The target is 8-oxo-dGTP diphosphatase.

Target sequence: MARWEPVQTERASESEQTERRDPKVVVGAAIIADGRVLACARSAPPEVAGMWEFPGGKVEPGESETAALVRECAEELAVRVEIGDRVGRNVRMAHGRSVLKVYAARLLHGDRPKALEHSALRWLSAAELDTVTWLPADAPIVAALRPLLLAD

Starting minibinder: QSSSESRYARRLIGLLEWIKSNDIDLAENIREEAENSSPAEAFRQVLMELLIEFEEDQRRRRRR

Structure prediction before any mutation:
Amino acid sequence: MARWEPVQTERASESEQTERRDPKVVVGAAIIADGRVLACARSAPPEVAGMWEFPGGKVEPGESETAALVRECAEELAVRVEIGDRVGRNVRMAHGRSVLKVYAARLLHGDRPKALEHSALRWLSAAELDTVTWLPADAPIVAALRPLLLAD
Amino acid sequence: QSSSESRYARRLIGLLEWIKSNDIDLAENIREEAENSSPAEAFRQVLMELLIEFEEDQRRRRRR
């Protein structure tokens, strides 16, 4: 039997009711090979050019998180990937409209990443993670990633 | 003053137009983030993240 939830019961004040009922999901791929993760330097916009991130993007309507990661890796790097476990926890984006979810990933079929949209690509060991400036939202993910890279 | 200032201003206007067209309440987003950090850091972080989203949206449209 379906339970209809009375809409009005949880309504506090009129300004409170609009908060984060439908957070958008942004996915990122921590592509790992030989104890190193692929970091990607943004080329744009100028304000963040040269800061580093995991490849990825928004999940589109009707698309799974895994499908979005496979699509984004193909578009940004020309690689096919297998998606593994989550890295770290969900990261609420500072603008509050999205949550970042990063997954471990591995390259398939001997594919090699190409910088189709980024200004540079680097394979970073655990010791090298702090040698680049990461986007602020990625900092908790980088911290969670470090022990994974050490375990190989 | 310089061409870099003009280009920066045009990009900021573009961002503000995009924010408006997507019904984003910039002041509310900054206020909410400032609860977790300082107002200056919240302002910087929120705008930086919106700029990134704006750029990705522009890129996505070009791919079509």

Every structure and outcome here is a model's prediction, not a laboratory measurement.

## Round 1

The binder takes tyrosine in place of Arg11, histidine in place of Gln45 and asparagine in place of Glu53, and is predicted to bind worse than the starting design, the initial reference. No reliable pose emerges. Neutral asparagine cannot keep Glu53's salt bridge to target Lys58, a possible cause, though the other substitutions also alter contacts, with target Pro46 and Ala94.

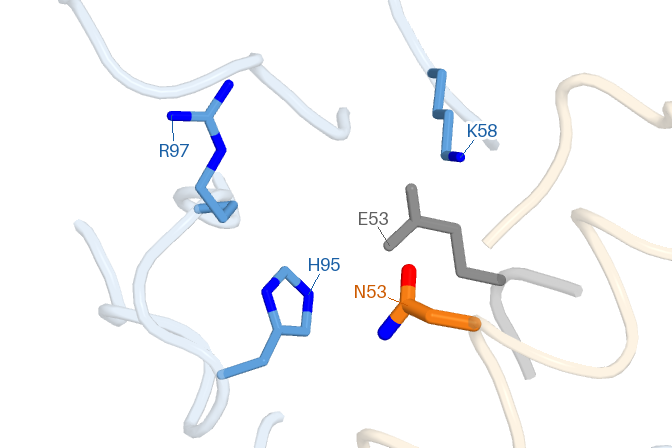
Asparagine in place of Glu53 near target Lys58, His95 and Arg97, with the old side chain gray, the new orange and target residues blue. Only one of the repeated predictions is pictured each time, with dashes for its possible hydrogen bonds; only those that persist from model to model count as bonds in the text.

## Round 2

With lysine in place of Leu51, aspartate in place of Glu55 and leucine in place of Glu56, all in helix 3, the binder is expected to engage less tightly. Leu51 lies against target Glu47 and Glu55 against target Pro45, while Glu56 has no consistent partner. The variant's placement is uncertain, leaving the cause open.

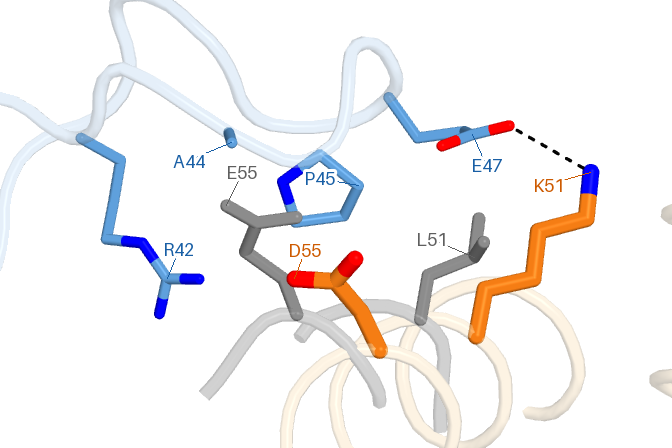
Lysine in place of Leu51 and aspartate in place of Glu55, near target Arg42, Pro45 and Glu47.

## Round 3

Phenylalanine in place of Arg11, in helix 1, tightens predicted binding and is carried forward. Arginine rests on target Pro46, whereas phenylalanine meets Pro45, and an aromatic face plausibly suits this proline-rich loop. Binder Tyr8 also gains a hydrogen bond to target Glu47, and binder Glu55 a salt bridge to target Arg42, while binder Asn29 loosens from target His95.

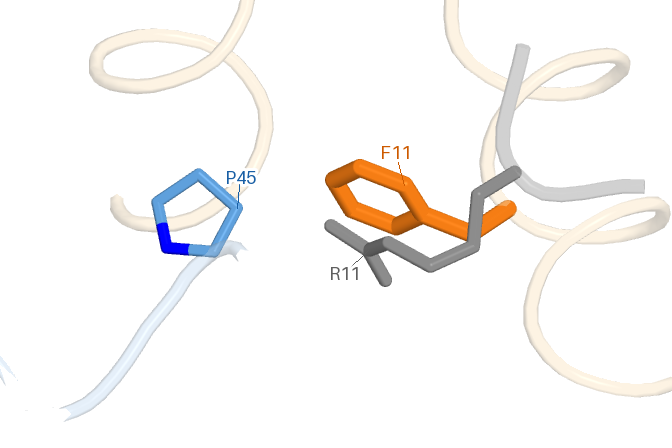
Phenylalanine in place of Arg11 beside target Pro45, with the old binder overlaid on the new pose.

## Round 4

Modelled with proline in place of Asn29, the binder appears far stronger and becomes the reference. This helix 2 asparagine only grazes target Ala94 and His95, while proline sits against His95. The ring contact and a stiffer backbone may both contribute, evidently outweighing a lost salt bridge between binder Glu33 and target Arg92.

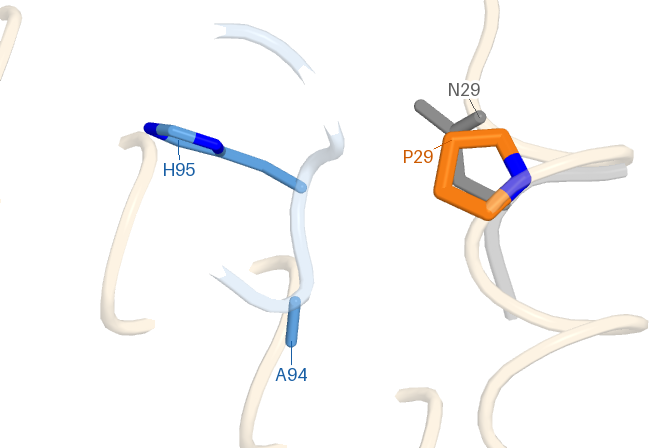
Proline in place of Asn29, with target Ala94 and His95.

## Round 5

Computed affinity with glutamine in place of Met48 is essentially unchanged, so methionine stays. The polar replacement keeps this helix 3 position's contact with target Val48 but loses Pro136, suggesting that the latter is dispensable here.

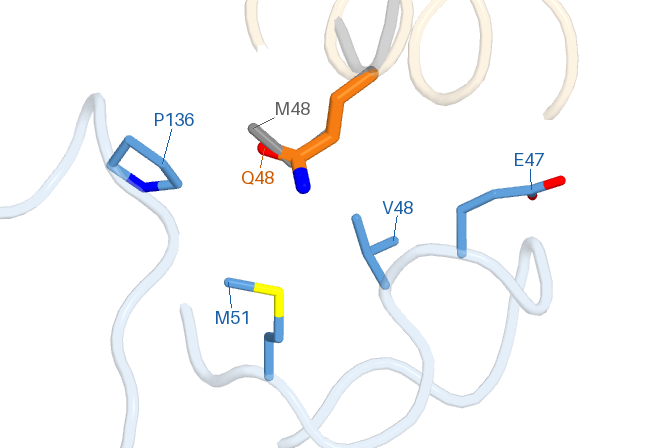
Glutamine in place of Met48, near target Val48 and Pro136.

## Round 6

With glutamine in place of Glu33, leucine in place of Ile52 and lysine in place of Glu53, predicted affinity falls far below the reference's. The model finds no dependable pose. Binder Glu53 forms salt bridges with target Lys58 and Arg97 and a hydrogen bond with His95, so reversing its charge is the natural suspect. It is not tested alone, however: Ile52's fit against target Val48 and Leu135 and Glu33's against target Ala94 may also suffer.

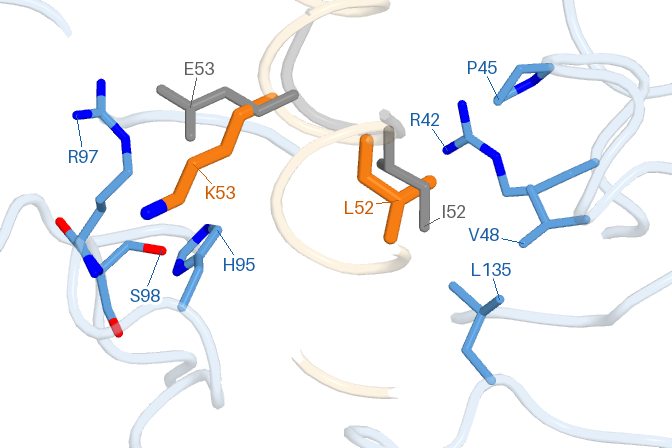
Lysine in place of Glu53 and leucine in place of Ile52, overlaid on the earlier pose near target Val48, His95, Arg97 and Leu135.

## Round 7

According to the prediction, phenylalanine in place of Tyr8 makes binding far worse. Tyrosine lies against target Pro46 and Glu47 and hydrogen bonds to the latter. Without the hydroxyl, the ring holds no stable contact, and binder Phe11 also leaves target Pro45. In this reference, the hydrogen bond seems to hold helix 1 against the loop.

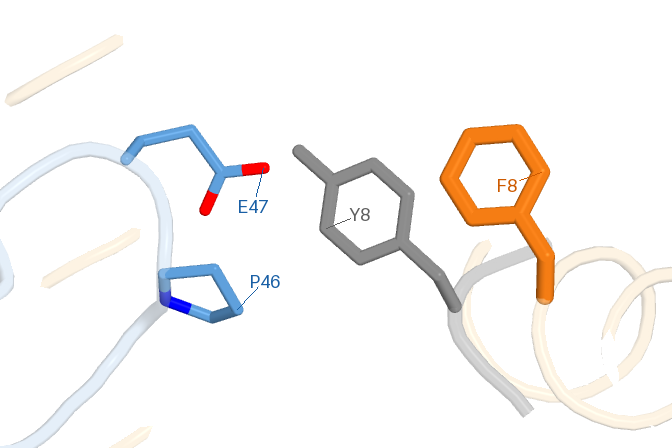
Phenylalanine in place of Tyr8, with target Pro46 and Glu47.

## Round 8

The binder bearing leucine in place of Val46, glutamine in place of Leu50 and aspartate in place of Glu55 is expected to engage far less tightly. Its pose is unresolved. Val46 and Leu50 give target His95 nonpolar neighbors, which extra bulk or polarity could disturb, and a shorter acid at 55 may not reach target Arg42. These effects cannot be separated.

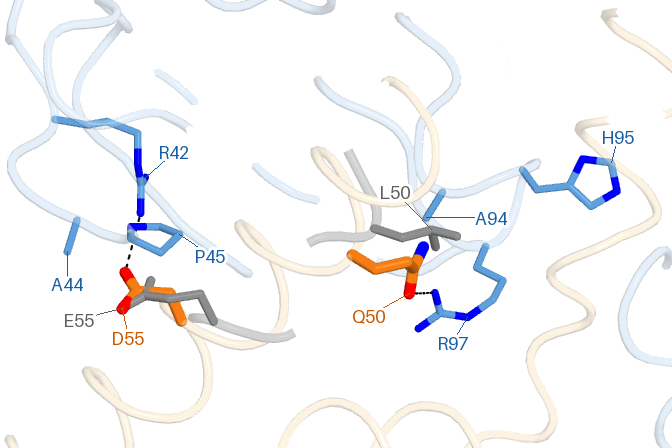
Glutamine in place of Leu50 and aspartate in place of Glu55, near target Arg42, Pro45 and His95.

## Round 9

Isoleucine in place of Gln45 binds about as tightly as the reference in the model and is not kept. The helix 3 side chain trades target Ala94 for Pro136, apparently an even exchange.

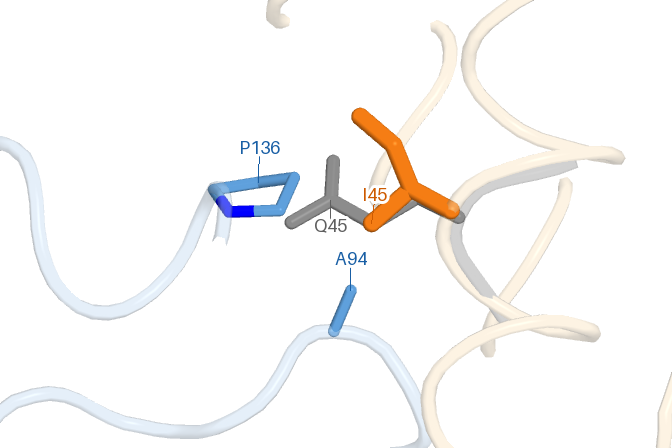
Isoleucine in place of Gln45, with target Ala94 and Pro136.

## Round 10

Modelled with lysine in place of Arg59, the binder seems no different, and arginine stays. Arginine touches target Glu117 but sits near the like-charged target Arg42. Lysine avoids that pairing and forms a salt bridge with Glu117, so the contacts do not explain the lack of gain.

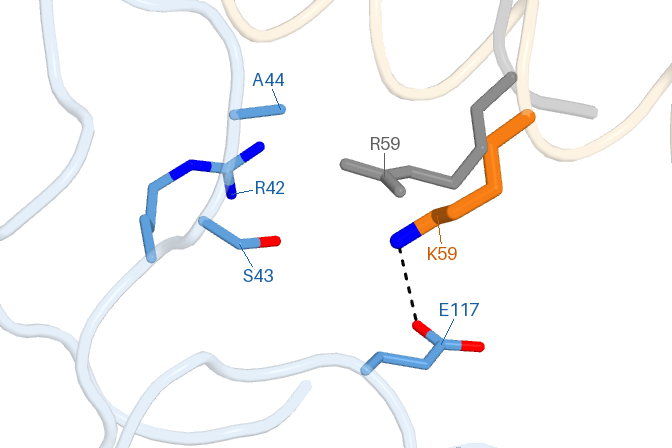
Lysine in place of Arg59, near target Arg42 and Glu117.

## Round 11

Predicted affinity with serine in place of Gln1 is about the same, and the reference stands. Neither residue at the binder's N-terminus makes lasting contact with the target.

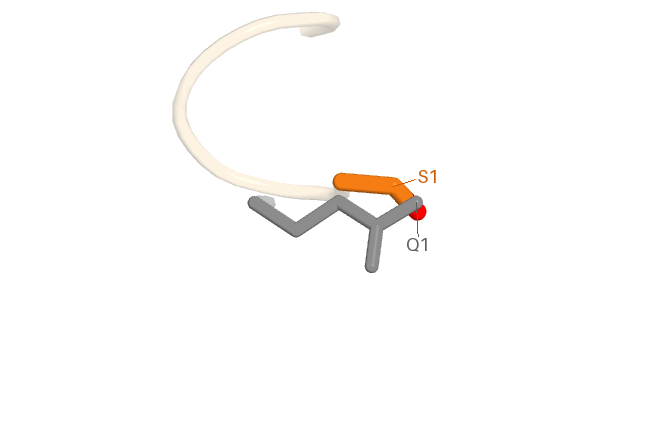
Serine in place of Gln1, with no target residue close enough to draw.

## Round 12

With threonine in place of Ile24, computed affinity decreases. This binder loop isoleucine rests on target Arg97, which the smaller, more polar threonine only brushes. Binder Trp18 picks up contact with Arg97, apparently without making up the loss.

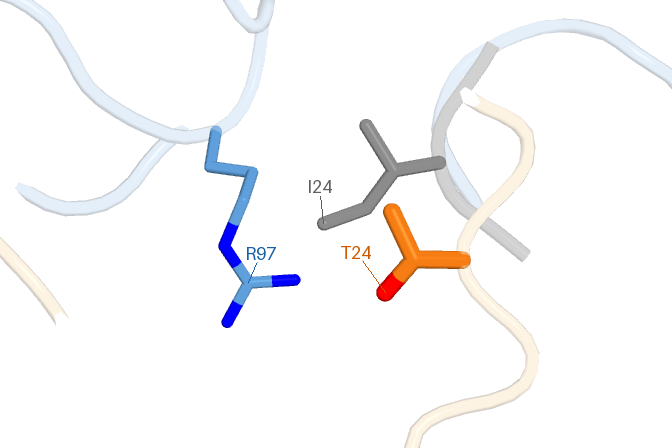
Threonine in place of Ile24, beside target Arg97.

## Round 13

The variant with lysine in place of Leu12, threonine in place of Gln45 and tryptophan in place of Arg60 is predicted to bind worse. Lys12 turns a marginal contact with target Glu47 into a salt bridge, and Thr45 stays on target Ala94. Trp60 hydrogen bonds to target Glu60, giving up arginine's salt bridge to target Glu72 along with its proximity to target Arg71. Losing a positive charge among these acids may be the cost, though no variant isolates it.

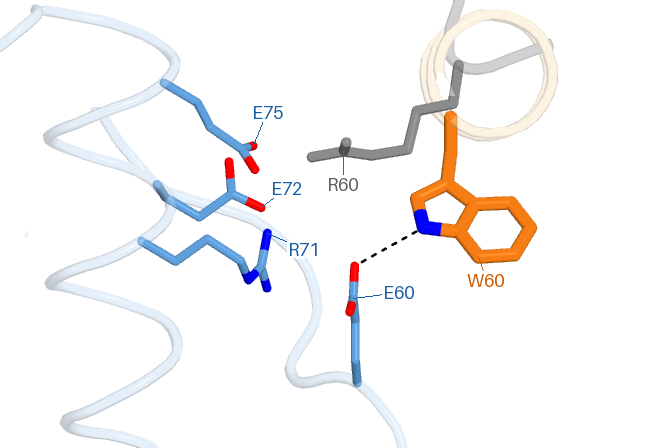
Tryptophan in place of Arg60, near target Glu60, Arg71, Glu72 and Glu75.

## Round 14

The binder bearing glutamate in place of Leu12, alanine in place of Leu51 and tyrosine in place of Glu55 is expected to engage more tightly, and all are carried forward. Tyr55 gives up the salt bridge to target Arg42 but keeps contact with Ala44 and Pro45, a surface suited to an aromatic ring. Ala51 still touches target Glu47, while Glu12 brings a like charge near it.

Binder Phe11 now extends over target Pro46 and Glu47, binder Gln45 reaches target Pro136, and binder Tyr8 loses its hydrogen bond. Better packing on the proline loop may outweigh the polar losses, but the credit belongs to the set.

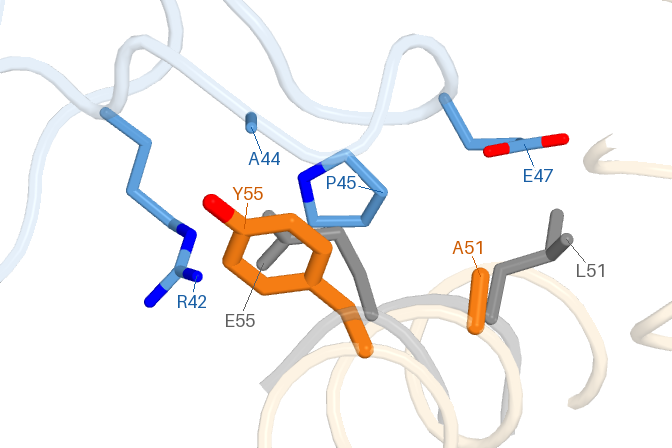
Tyrosine in place of Glu55 and alanine in place of Leu51, with target Arg42, Ala44, Pro45 and Glu47.

## Round 15

Alanine in place of Tyr8 leaves predicted binding about level with the reference and is not kept. It loses the contact with target Pro46. The contrast with round 7 suggests that context matters: here tyrosine has no hydrogen bond to lose, and binder Phe11 covers more of the loop.

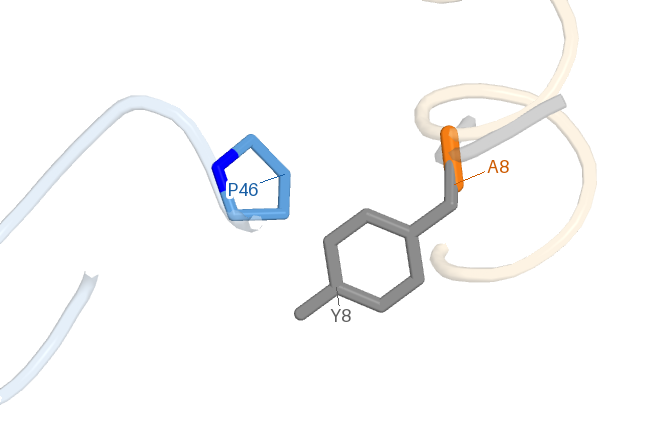
Alanine in place of Tyr8, near target Pro46.

## Round 16

Modelled on this reference, glutamine in place of Met48 again seems to bind no differently, and methionine stays. Glutamine keeps target Val48 while dropping target Met51 and Pro136, so methionine's wider reach appears to add little.

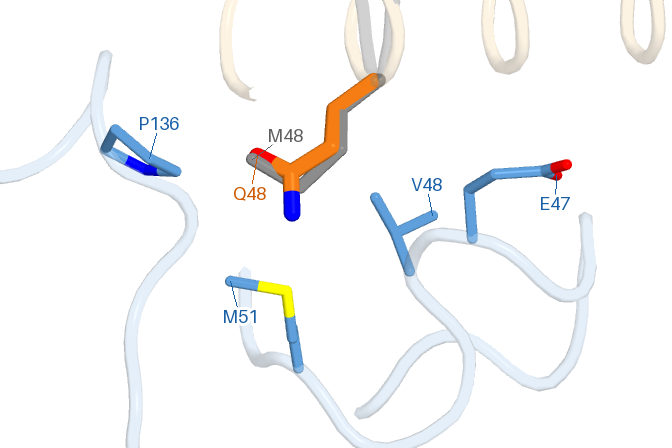
Glutamine in place of Met48, near target Val48, Met51 and Pro136.

## Round 17

Computed affinity with lysine in place of Glu35 is roughly unchanged, and the reference stands. Neither helix 2 side chain has a regular partner on the target. Binder Arg63 loses its salt bridge to target Glu117 at no evident cost.

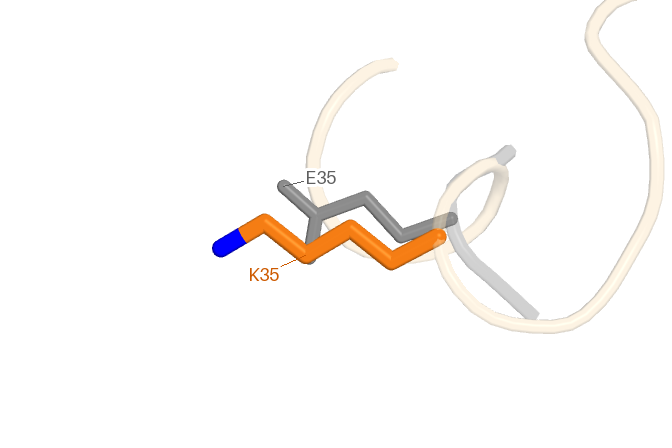
Lysine in place of Glu35, with no target residue close enough to draw.

## What the predictions favor

The best design comes from round 14. It carries Phe11, Glu12, Pro29, Ala51 and Tyr55, and is predicted to bind far better than the start, with a confidently modelled interface.

Final sequence: QSSSESRYARFEIGLLEWIKSNDIDLAEPIREEAENSSPAEAFRQVLMELAIEFYEDQRRRRRR

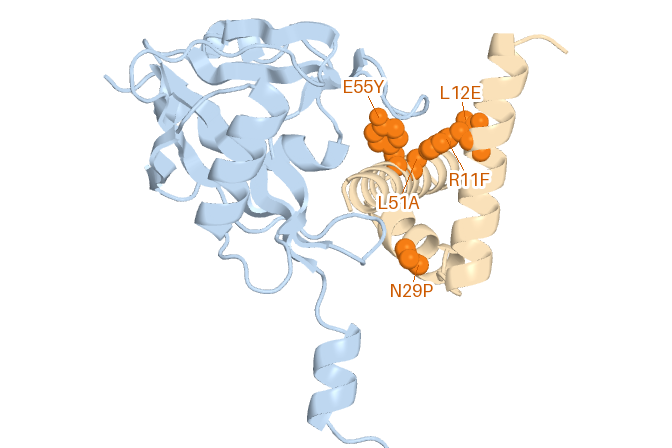
The final complex, target pale blue and binder pale orange, with side chains that differ from the start as orange spheres.

The predictions favor aromatic packing on the target's Ala44 to Glu47 loop, from binder Phe11 and, less certainly, Tyr55 with a small residue at 51. Around target Ala94 and His95, they favor binder Pro29 and retaining nonpolar Val46 and Leu50. Binder Glu49 hydrogen bonds to that loop's backbone, although its importance is untested. Binder Ile24 suits target Arg97, and Ile52 covers target Val48 and Leu135.

The modelled charge pattern pairs binder Glu53 with target Lys58 and Arg97, and binder Arg60 with target Glu60 and Glu72. Replacing either is best avoided, as is aspartate at 55, though that evidence comes only from combined substitutions. Single substitutions argue against threonine at 24 and against removing Tyr8's hydroxyl while it bonds to target Glu47. Binder positions 1, 35, 45, 48 and 59 tolerate the single substitutions tried, and an added salt bridge does not by itself ensure better predicted binding.